A protein surface rich in aromatic rings and leucines, with charged side chains scattered among them, poses a double problem. A binder has to fit the greasy parts closely enough to displace water, yet avoid burying polar groups without a partner. Here the surface belonged to ribosomal RNA large subunit methyltransferase H from Campylobacter jejuni, and the binder was a 124-residue nanobody. However plausible they look, all structures and binding effects described here were computed, not measured.

Target sequence: MQVNIFCIQKSDEFKTWSEKYSKLISKYATLKEINVFNKKIALAQNLNAIEAKKSYEEAFMPYKKGYCIALDEKGKDLTSIEFAKLIQDKNELSFFIGGAYGLREEFNQSLDFRLSLSKLTLAHQFVKTLLLEQIYRAFCINNNHPYHK

Starting nanobody: EVQLVESGGGLVQPGGSLRLSCAASRFTGEIIYAYWVRQAPGKGLEWVSEIIHSSGSTKYPDSVKGRFTISRDNAKNTLYLQMNSLRPEDTAVYYCAAFILFEEDDYPPIRLYRGQGTLVTVSS

Predicted structure:
Amino acid sequence: MQVNIFCIQKSDEFKTWSEKYSKLISKYATLKEINVFNKKIALAQNLNAIEAKKSYEEAFMPYKKGYCIALDEKGKDLTSIEFAKLIQDKNELSFFIGGAYGLREEFNQSLDFRLSLSKLTLAHQFVKTLLLEQIYRAFCINNNHPYHK
Amino acid sequence: EVQLVESGGGLVQPGGSLRLSCAASRFTGEIIYAYWVRQAPGKGLEWVSEIIHSSGSTKYPDSVKGRFTISRDNAKNTLYLQMNSLRPEDTAVYYCAAFILFEEDDYPPIRLYRGQGTLVTVSS
Repeated sequence: MQVNIFCIQKSDEFKTWSEKYSKLISKYATLKEINVFNKKIALAQNLNAIEAKKSYEEAFMPYKKGYCIALDEKGKDLTSIEFAKLIQDKNELSFFIGGAYGLREEFNQSLDFRLSLSKLTLAHQFVKTLLLEQIYRAFCINNNHPYHK
Repeated sequence: EVQLVESGGGLVQPGGSLRLSCAASRFTGEIIYAYWVRQAPGKGLEWVSEIIHSSGSTKYPDSVKGRFTISRDNAKNTLYLQMNSLRPEDTAVYYCAAFILFEEDDYPPIRLYRGQGTLVTVSS
């Protein structure tokens, strides 16, 4: 199983925590994490939200492959068991985490699933770390590992 | 069970100041990331400050930068929000939230907790 995580981050102050989960996930899947932050995105974020969201979509477009999941506050809020079922039968998963302004509605609608990790607004820097923890938990559920207990 | 309890809200005149507190209790984990969010009448939740436990780094949106200061007292497990130069548009229910990492053999789970909120009203 291939798991891809695409994000847009200037910096990652949660790297220590996220790397621990990435290592654990590697027992169950090939994990690829790509930060697509670039100069075009940096410029667009300084202009306005509309240009920022367009720049995120442009950067993500070449990476749409497999079962594509957007991280979206307006997405579906799943239990850990529901999330584990969602990903269980997939050969390749691609998760998309937008920058500070979030993802454009049209981009989210173009993907296979829209996932909400919390009904609360999260700082975008933390979303990847929380997603990785939830992915590891889902693999534990699907492989009967005691972590989820 | 983890409890977050906010206090310090109330009615204040424009230009005034308030200090919000968020006391965390009943846990054996580690706070790794904490923040304040607010909800103004008829609006969604807006992030207004964050603090990263490991580095002490803080961050603010432009709407409050220079006026609001987040801080912590690790000995008391308490998070603070100092709000200065308050404006009518700062009127909202303010919530503290924290991600807490718990110790476990294979890997510590991360869980989010949020308080009940405290009302801040900025009005003449």

Residues are numbered sequentially along each chain, not by an antibody scheme. Every swap was made in the nanobody, and each variant was built on and compared with the working design, the best one up to that point.

The first variant combined Phe99Tyr + Pro109Tyr in CDR3, the third binding loop, and predicted binding was essentially unchanged. Phe99 had rested against target Leu122, Phe126 and Leu130, and the tyrosine lost touch with Leu130. Pro109 had only grazed the target, whereas Tyr109 lay against target Tyr147 and hydrogen-bonded to Lys149 and, through the backbone, to Tyr21. The extra hydrogen bonds brought no net benefit, so the starting design stayed.

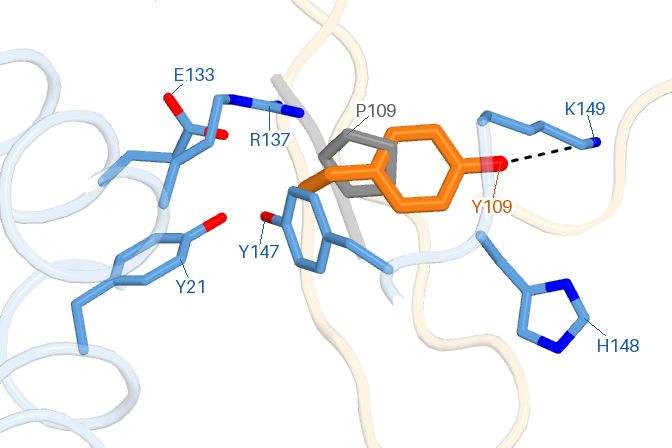
Pro109Tyr, with the old side chain in gray, the new one in orange and target residues, including Tyr21, Tyr147 and Lys149, in blue. These views use one predicted model apiece and draw its polar contacts as dashes; a bond that most other predictions lack is treated as absent in the text.

Asp106Met was predicted to weaken binding. This CDR3 aspartate had merely brushed target Leu24 and Tyr136, yet the variant could not be placed reliably on the target. Such faint contacts do not explain the loss.

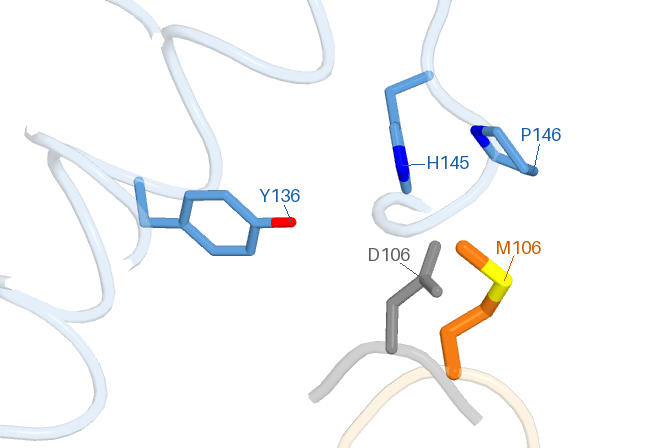
Asp106Met near target Tyr136, His145 and Pro146.

With Phe99Tyr alone, predicted affinity held about level. The new ring met target Leu122, Phe126 and Leu130 as the old one had, which suggests that this hydrophobic patch had room for a hydroxyl but little use for it. The swap was not kept.

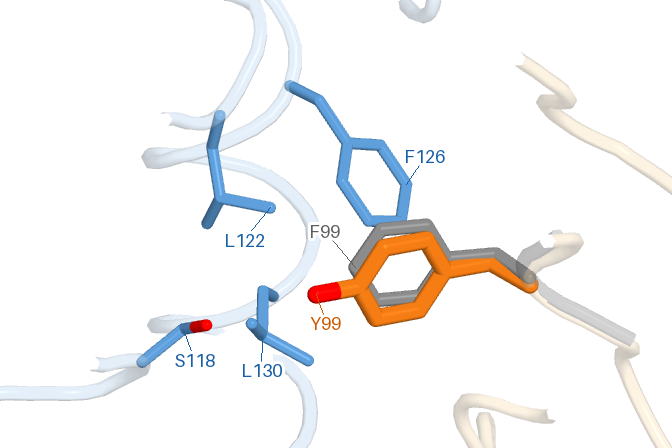
Phe99Tyr beside target Ser118, Leu122, Phe126 and Leu130.

For Phe99Met + Pro109Trp, the predicted effect was negative, and no dependable model of the complex emerged. Methionine put a flexible chain where a flat ring had met target Phe126, while tryptophan replaced a compact proline near target Tyr147. Either could have spoiled the fit.

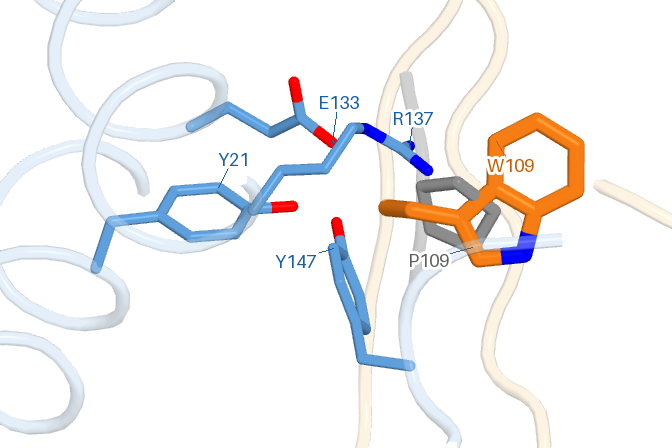
Pro109Trp with target Tyr21, Glu133, Arg137 and Tyr147.

Tyr107Gln left predicted binding about the same and was set aside. Glutamine preserved this CDR3 position's contacts with target Leu24, Tyr136 and Tyr147, and added a hydrogen bond to Tyr136. Among the target's tyrosines, a polar amide could apparently stand in for a ring.

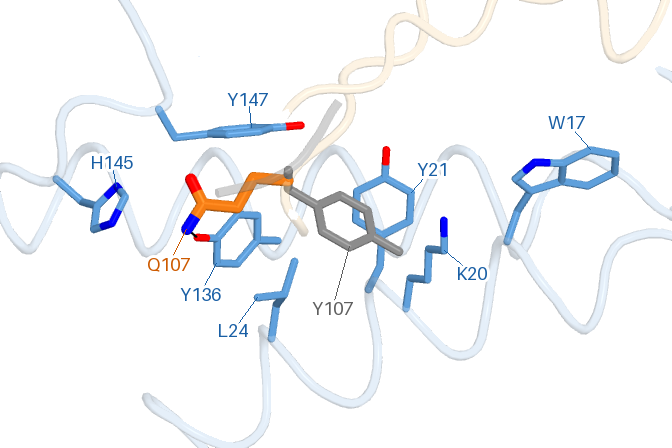
Tyr107Gln among target residues including Leu24, Tyr136 and Tyr147.

Tyr33Met + Ile110Tyr reduced predicted binding and left the nanobody's placement uncertain. Tyr33, in CDR1, had touched target Phe14, Ala123 and Phe126, and Ile110, in CDR3, had leaned on target Tyr21. One position lost a ring as the other gained one, and their effects could not be separated.

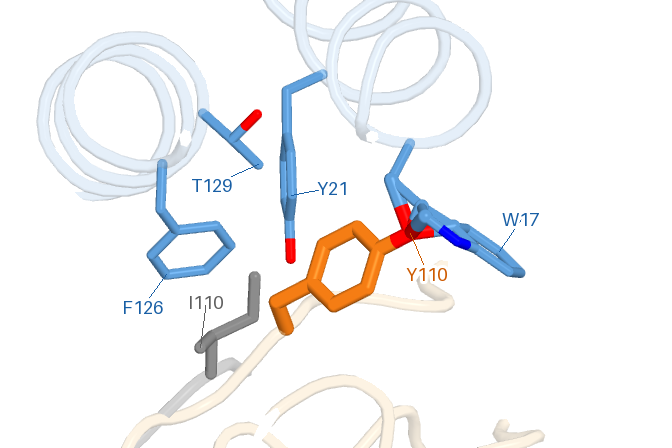
Ile110Tyr near target Trp17, Tyr21, Phe126 and Thr129.

Tyr33Leu was predicted to strengthen binding slightly, and it entered the working design. Leucine stayed against target Ala123 and Phe126 but let go of Phe14, which the nanobody's Ile32 picked up. Nanobody Trp47 and Glu50 also settled against target Thr121 and Ala123, respectively, although some contacts with target Glu13 and Leu120 disappeared. A smaller, wholly nonpolar side chain may have let its neighbors sit closer.

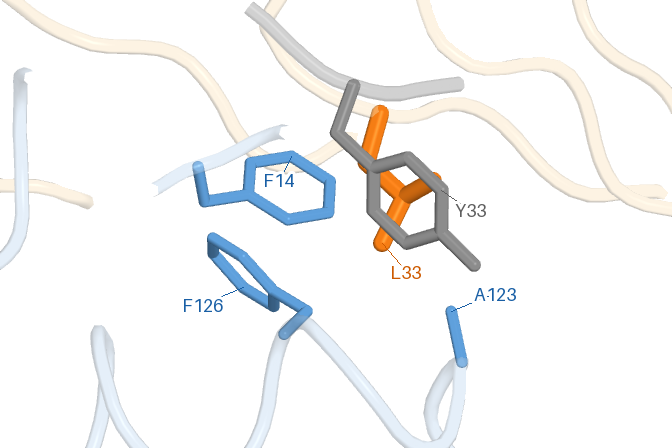
Tyr33Leu beside target Phe14, Ala123 and Phe126.

With Ser55Arg + Phe99Met, predicted affinity fell steeply, and the model gave no trustworthy arrangement. Ser55, in CDR2, had hydrogen-bonded to target Glu13. Arginine offered a complementary charge but much more length, and the ring at position 99 was removed at the same time. Both variants containing Met99 had now fared poorly, though neither tested it alone.

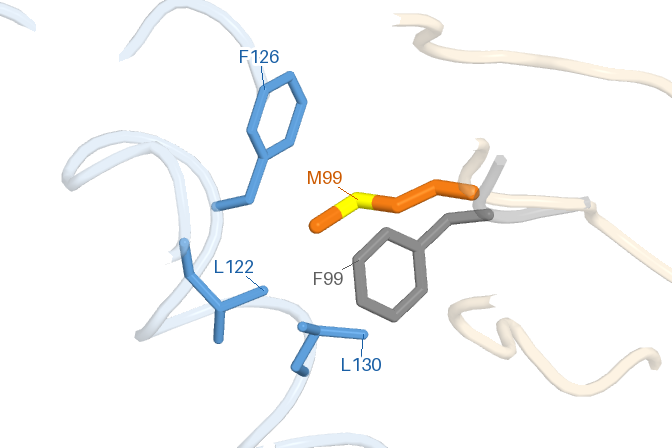
Phe99Met with target Leu122, Phe126 and Leu130.

Phe99Tyr, repeated now that Leu33 was present, had a slightly negative predicted effect. The ring kept its usual partners, but nanobody Tyr107 lost contact with target Leu24, and nanobody Leu112 with target Leu120. Other contacts formed around target Trp17 and Tyr21, so the small decline had no clear cause.

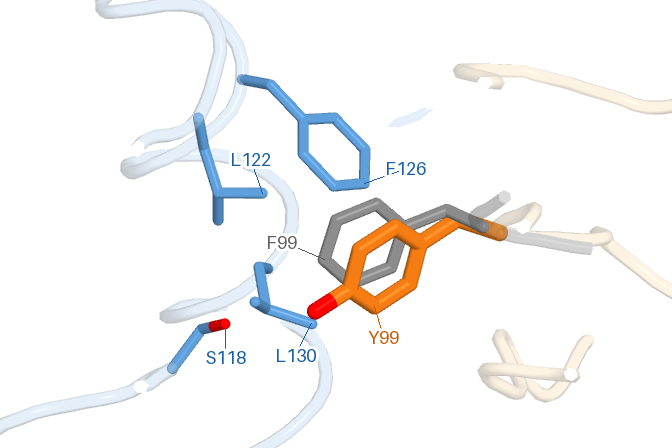
Phe99Tyr next to target Ser118, Leu122, Phe126 and Leu130.

Ile32Leu + Pro109Tyr improved predicted binding, and both swaps were carried forward. In CDR1, Ile32 had touched target Phe14 and Phe126, whereas leucine, which branches farther from the backbone, spanned Trp17 and Phe126. Tyr109 turned a glancing approach to target Tyr147 into steady packing. Elsewhere, nanobody Glu103 formed a salt bridge with target Lys20. This comparison alone could not divide the credit between the swaps.

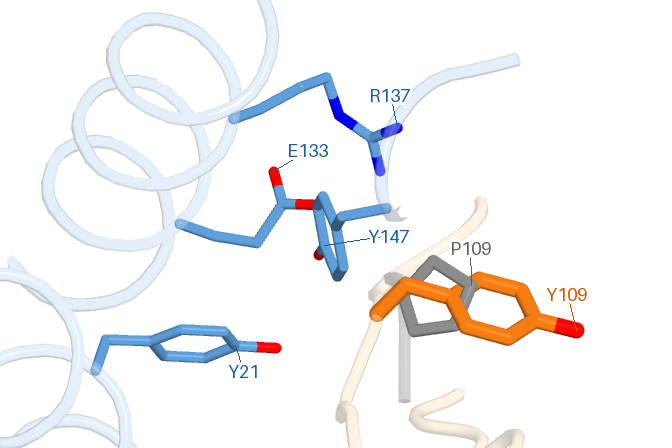
Pro109Tyr near target Tyr21, Glu133, Arg137 and Tyr147.

Pro108Asp + Ile110Arg was predicted to weaken binding severely, with no convincing bound structure. Pro108 had nestled against target Tyr21 and Leu24, with backbone hydrogen bonds to Tyr21 and Tyr147. Ile110 had contacted target Tyr21, Phe126, Leu130 and Glu133. Stripping water from charged groups is costly, and these mostly nonpolar surroundings probably offered too little in return.

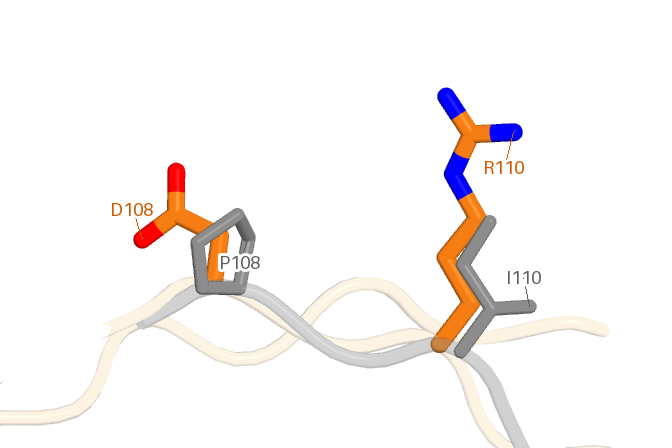
Pro108Asp + Ile110Arg, with the old binder laid onto the new pose and no target residue close enough to draw.

After Ser55Thr, predicted affinity fell. Threonine kept the hydrogen bond to target Glu13, but nanobody Ile52 lost its contact with that glutamate, and nanobody Pro108 lost its backbone hydrogen bond to target Tyr21. The added methyl may have shifted how the loops sat, although gains elsewhere make that reading tentative.

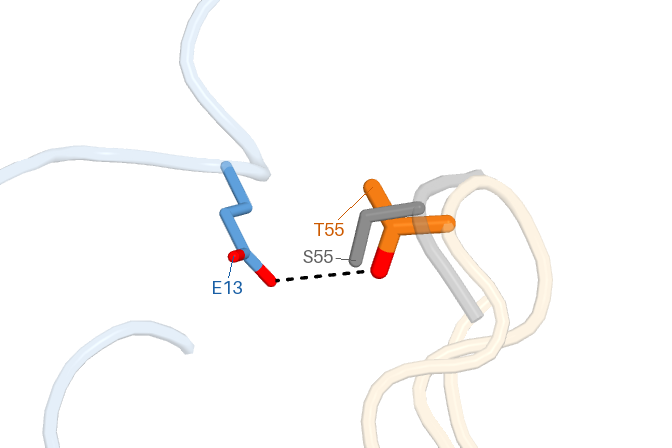
Ser55Thr beside target Glu13.

Leu32Ile, a reversal that left Tyr109 in place, reduced predicted binding. The side chain held on to target Phe126 but switched from Trp17 back to Phe14. This isolated a contribution from Leu32. Because the two residues are isomers, the preference presumably came from shape rather than size.

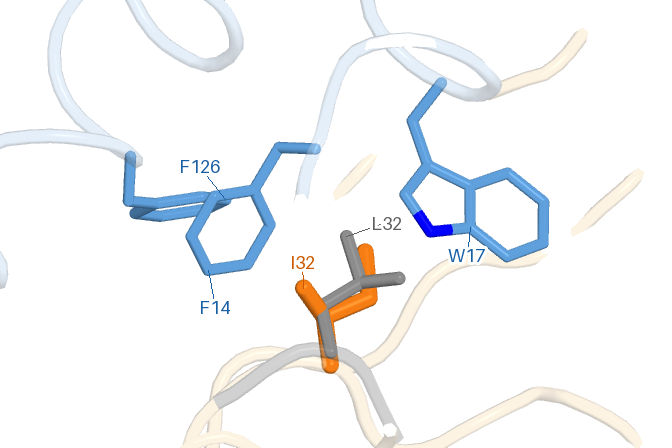
Leu32Ile among target Phe14, Trp17 and Phe126.

The predicted effect of Glu30Met + Phe99Leu was strongly negative, and the complex could not be modelled with confidence. Glu30, in CDR1, had lain against target Trp17. Leucine kept position 99 hydrophobic but may have covered target Leu122, Phe126 and Leu130 less well than a ring. The loss of Glu30 could also have been responsible.

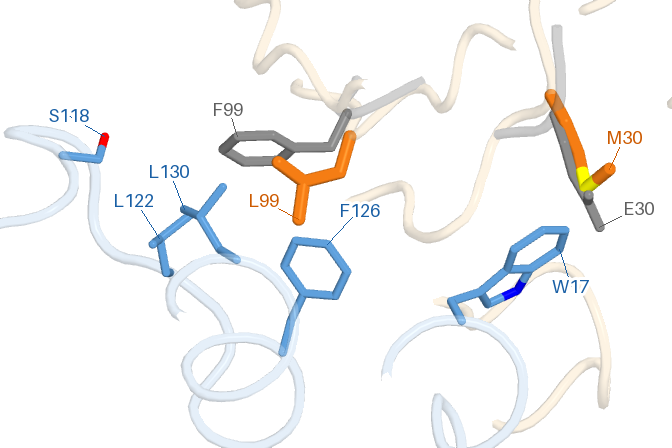
Glu30Met + Phe99Leu with target residues including Trp17, Leu122, Phe126 and Leu130.

Leu32Ile + Pro108Trp greatly reduced predicted binding and gave no reliable placement. Ile32 had already been unfavorable alone. Tryptophan probably added to the damage, by crowding target Tyr21 and Leu24 or by removing the backbone restraint that proline had supplied.

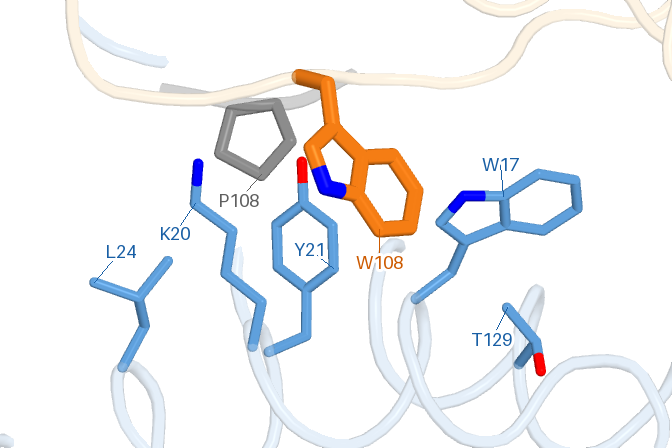
Pro108Trp near target Trp17, Lys20, Tyr21, Leu24 and Thr129.

With Leu32Val + Pro108Trp, predicted affinity again fell sharply, and the bound arrangement was unresolved. Valine is shorter than leucine and may not have spanned target Trp17 and Phe126. Every replacement of Pro108 had coincided with a large loss, though always alongside another swap.

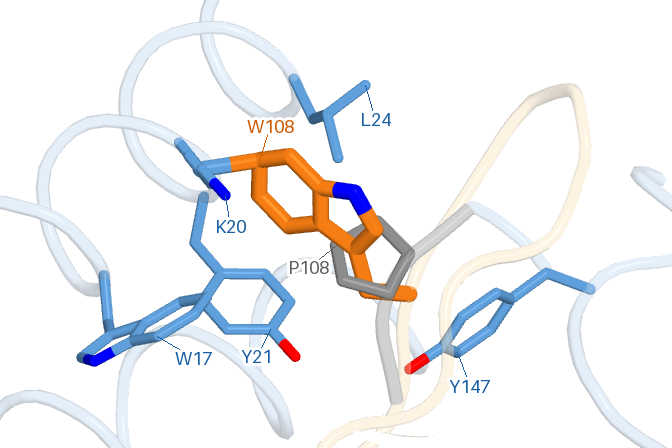
Pro108Trp beside target Trp17, Lys20, Tyr21, Leu24 and Tyr147.

Phe99Tyr + Leu101Phe was predicted to strengthen binding greatly, and the pair joined the working design. Tyr99 retained target Leu122, Phe126 and Leu130. Leu101 had touched only target Trp17, while Phe101 reached Lys20 as well, and nanobody Glu30 gained a hydrogen bond to that tryptophan. A broad phenyl ring can lie against both an indole and the hydrocarbon stem of a lysine. Since Phe99Tyr alone had been neutral or slightly unfavorable, Phe101 was the likelier source of the gain, but it was never tested separately.

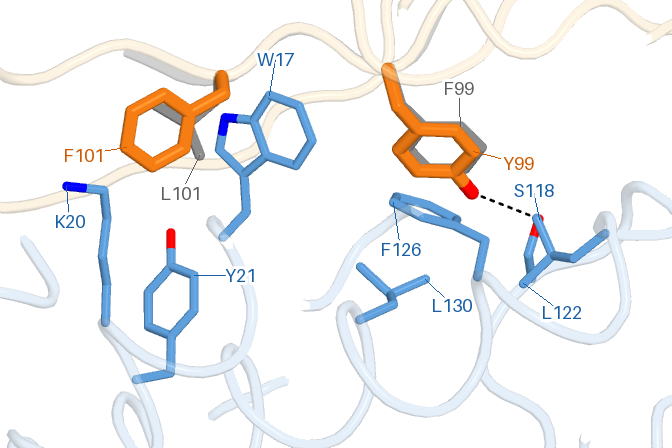
Phe99Tyr + Leu101Phe with target residues including Trp17, Lys20, Leu122, Phe126 and Leu130.

Ser54Arg + Asp105Pro made no appreciable difference to predicted binding and was not adopted. In CDR2, Arg54 rested on target Trp17, which the serine had only skimmed, but the hydrogen bond from nanobody Glu30 to that residue disappeared. Position 105 had no lasting target contact before or after, which may explain why proline was tolerated.

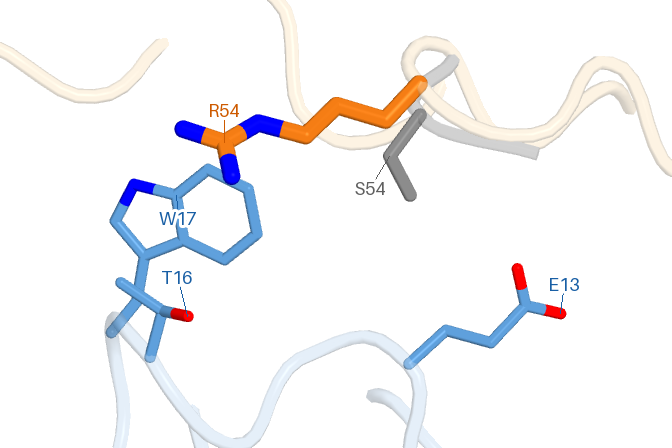
Ser54Arg near target Glu13, Thr16 and Trp17.

Phe101Glu + Ile110Asn caused a large fall in predicted affinity, leaving no credible binding geometry. Phe101 had covered target Trp17 and Lys20, and Ile110 had met target Tyr21 and Glu133. Glutamate could in principle have paired with the lysine, but making both positions polar probably sacrificed too much hydrophobic packing.

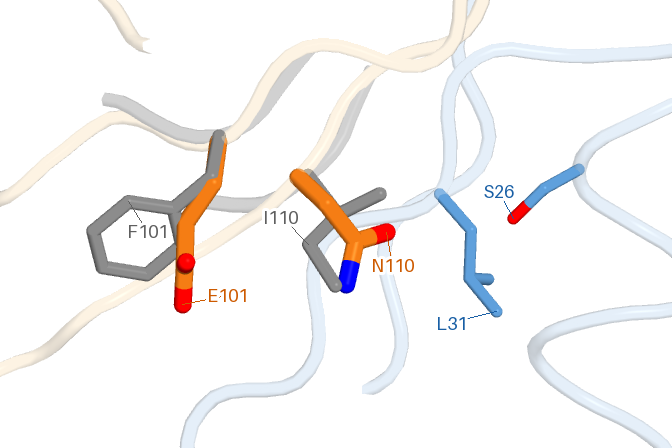
Phe101Glu + Ile110Asn, with the old binder laid onto the new pose and target Ser26 and Leu31 drawn.

The best design overall carried Ile32Leu + Tyr33Leu + Phe99Tyr + Leu101Phe + Pro109Tyr. Its predicted binding was far stronger than that of the starting nanobody, and its interface was modelled with confidence.

Final sequence: EVQLVESGGGLVQPGGSLRLSCAASRFTGEILLAYWVRQAPGKGLEWVSEIIHSSGSTKYPDSVKGRFTISRDNAKNTLYLQMNSLRPEDTAVYYCAAYIFFEEDDYPYIRLYRGQGTLVTVSS

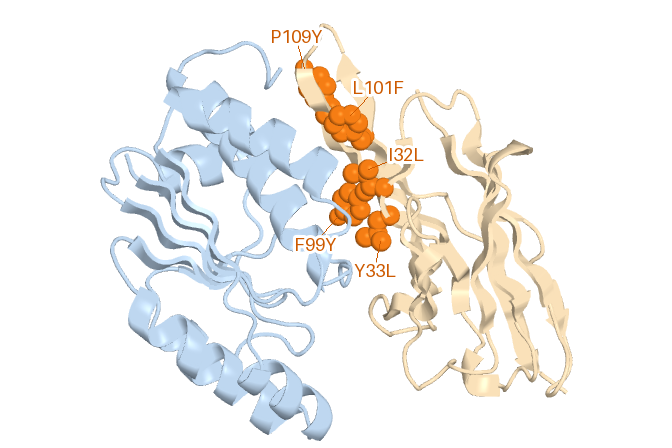
The whole final complex, with the target in pale blue, the nanobody in pale orange and the side chains that differ from the start as orange spheres.

Against this target, the predictions favored well-shaped hydrophobic side chains in CDR1 and CDR3. Leucines at nanobody positions 32 and 33 suited the area around target Phe126, with Leu32 also reaching target Trp17. Position 99 did best with an aromatic ring, phenylalanine or tyrosine, against target Leu122, Phe126 and Leu130. Phenylalanine at 101, over target Trp17 and Lys20, was part of the largest gain. Nanobody Pro108 and Ile110 covered target Tyr21, while Tyr109 lay against target Tyr147, though its own benefit was not established.

Around that core, the favored design kept a small serine at 55 to hydrogen-bond with target Glu13, and glutamates at 30 and 103 to meet target Trp17 and Lys20. Nanobody positions 54, 105 and 107 tolerated the swaps tried. The predictions argued directly against isoleucine at 32, threonine at 55 and methionine at 106. On the less certain evidence of paired swaps, they also argued against removing the ring at 99, replacing Pro108, or putting charged or strongly polar side chains at 101 and 110.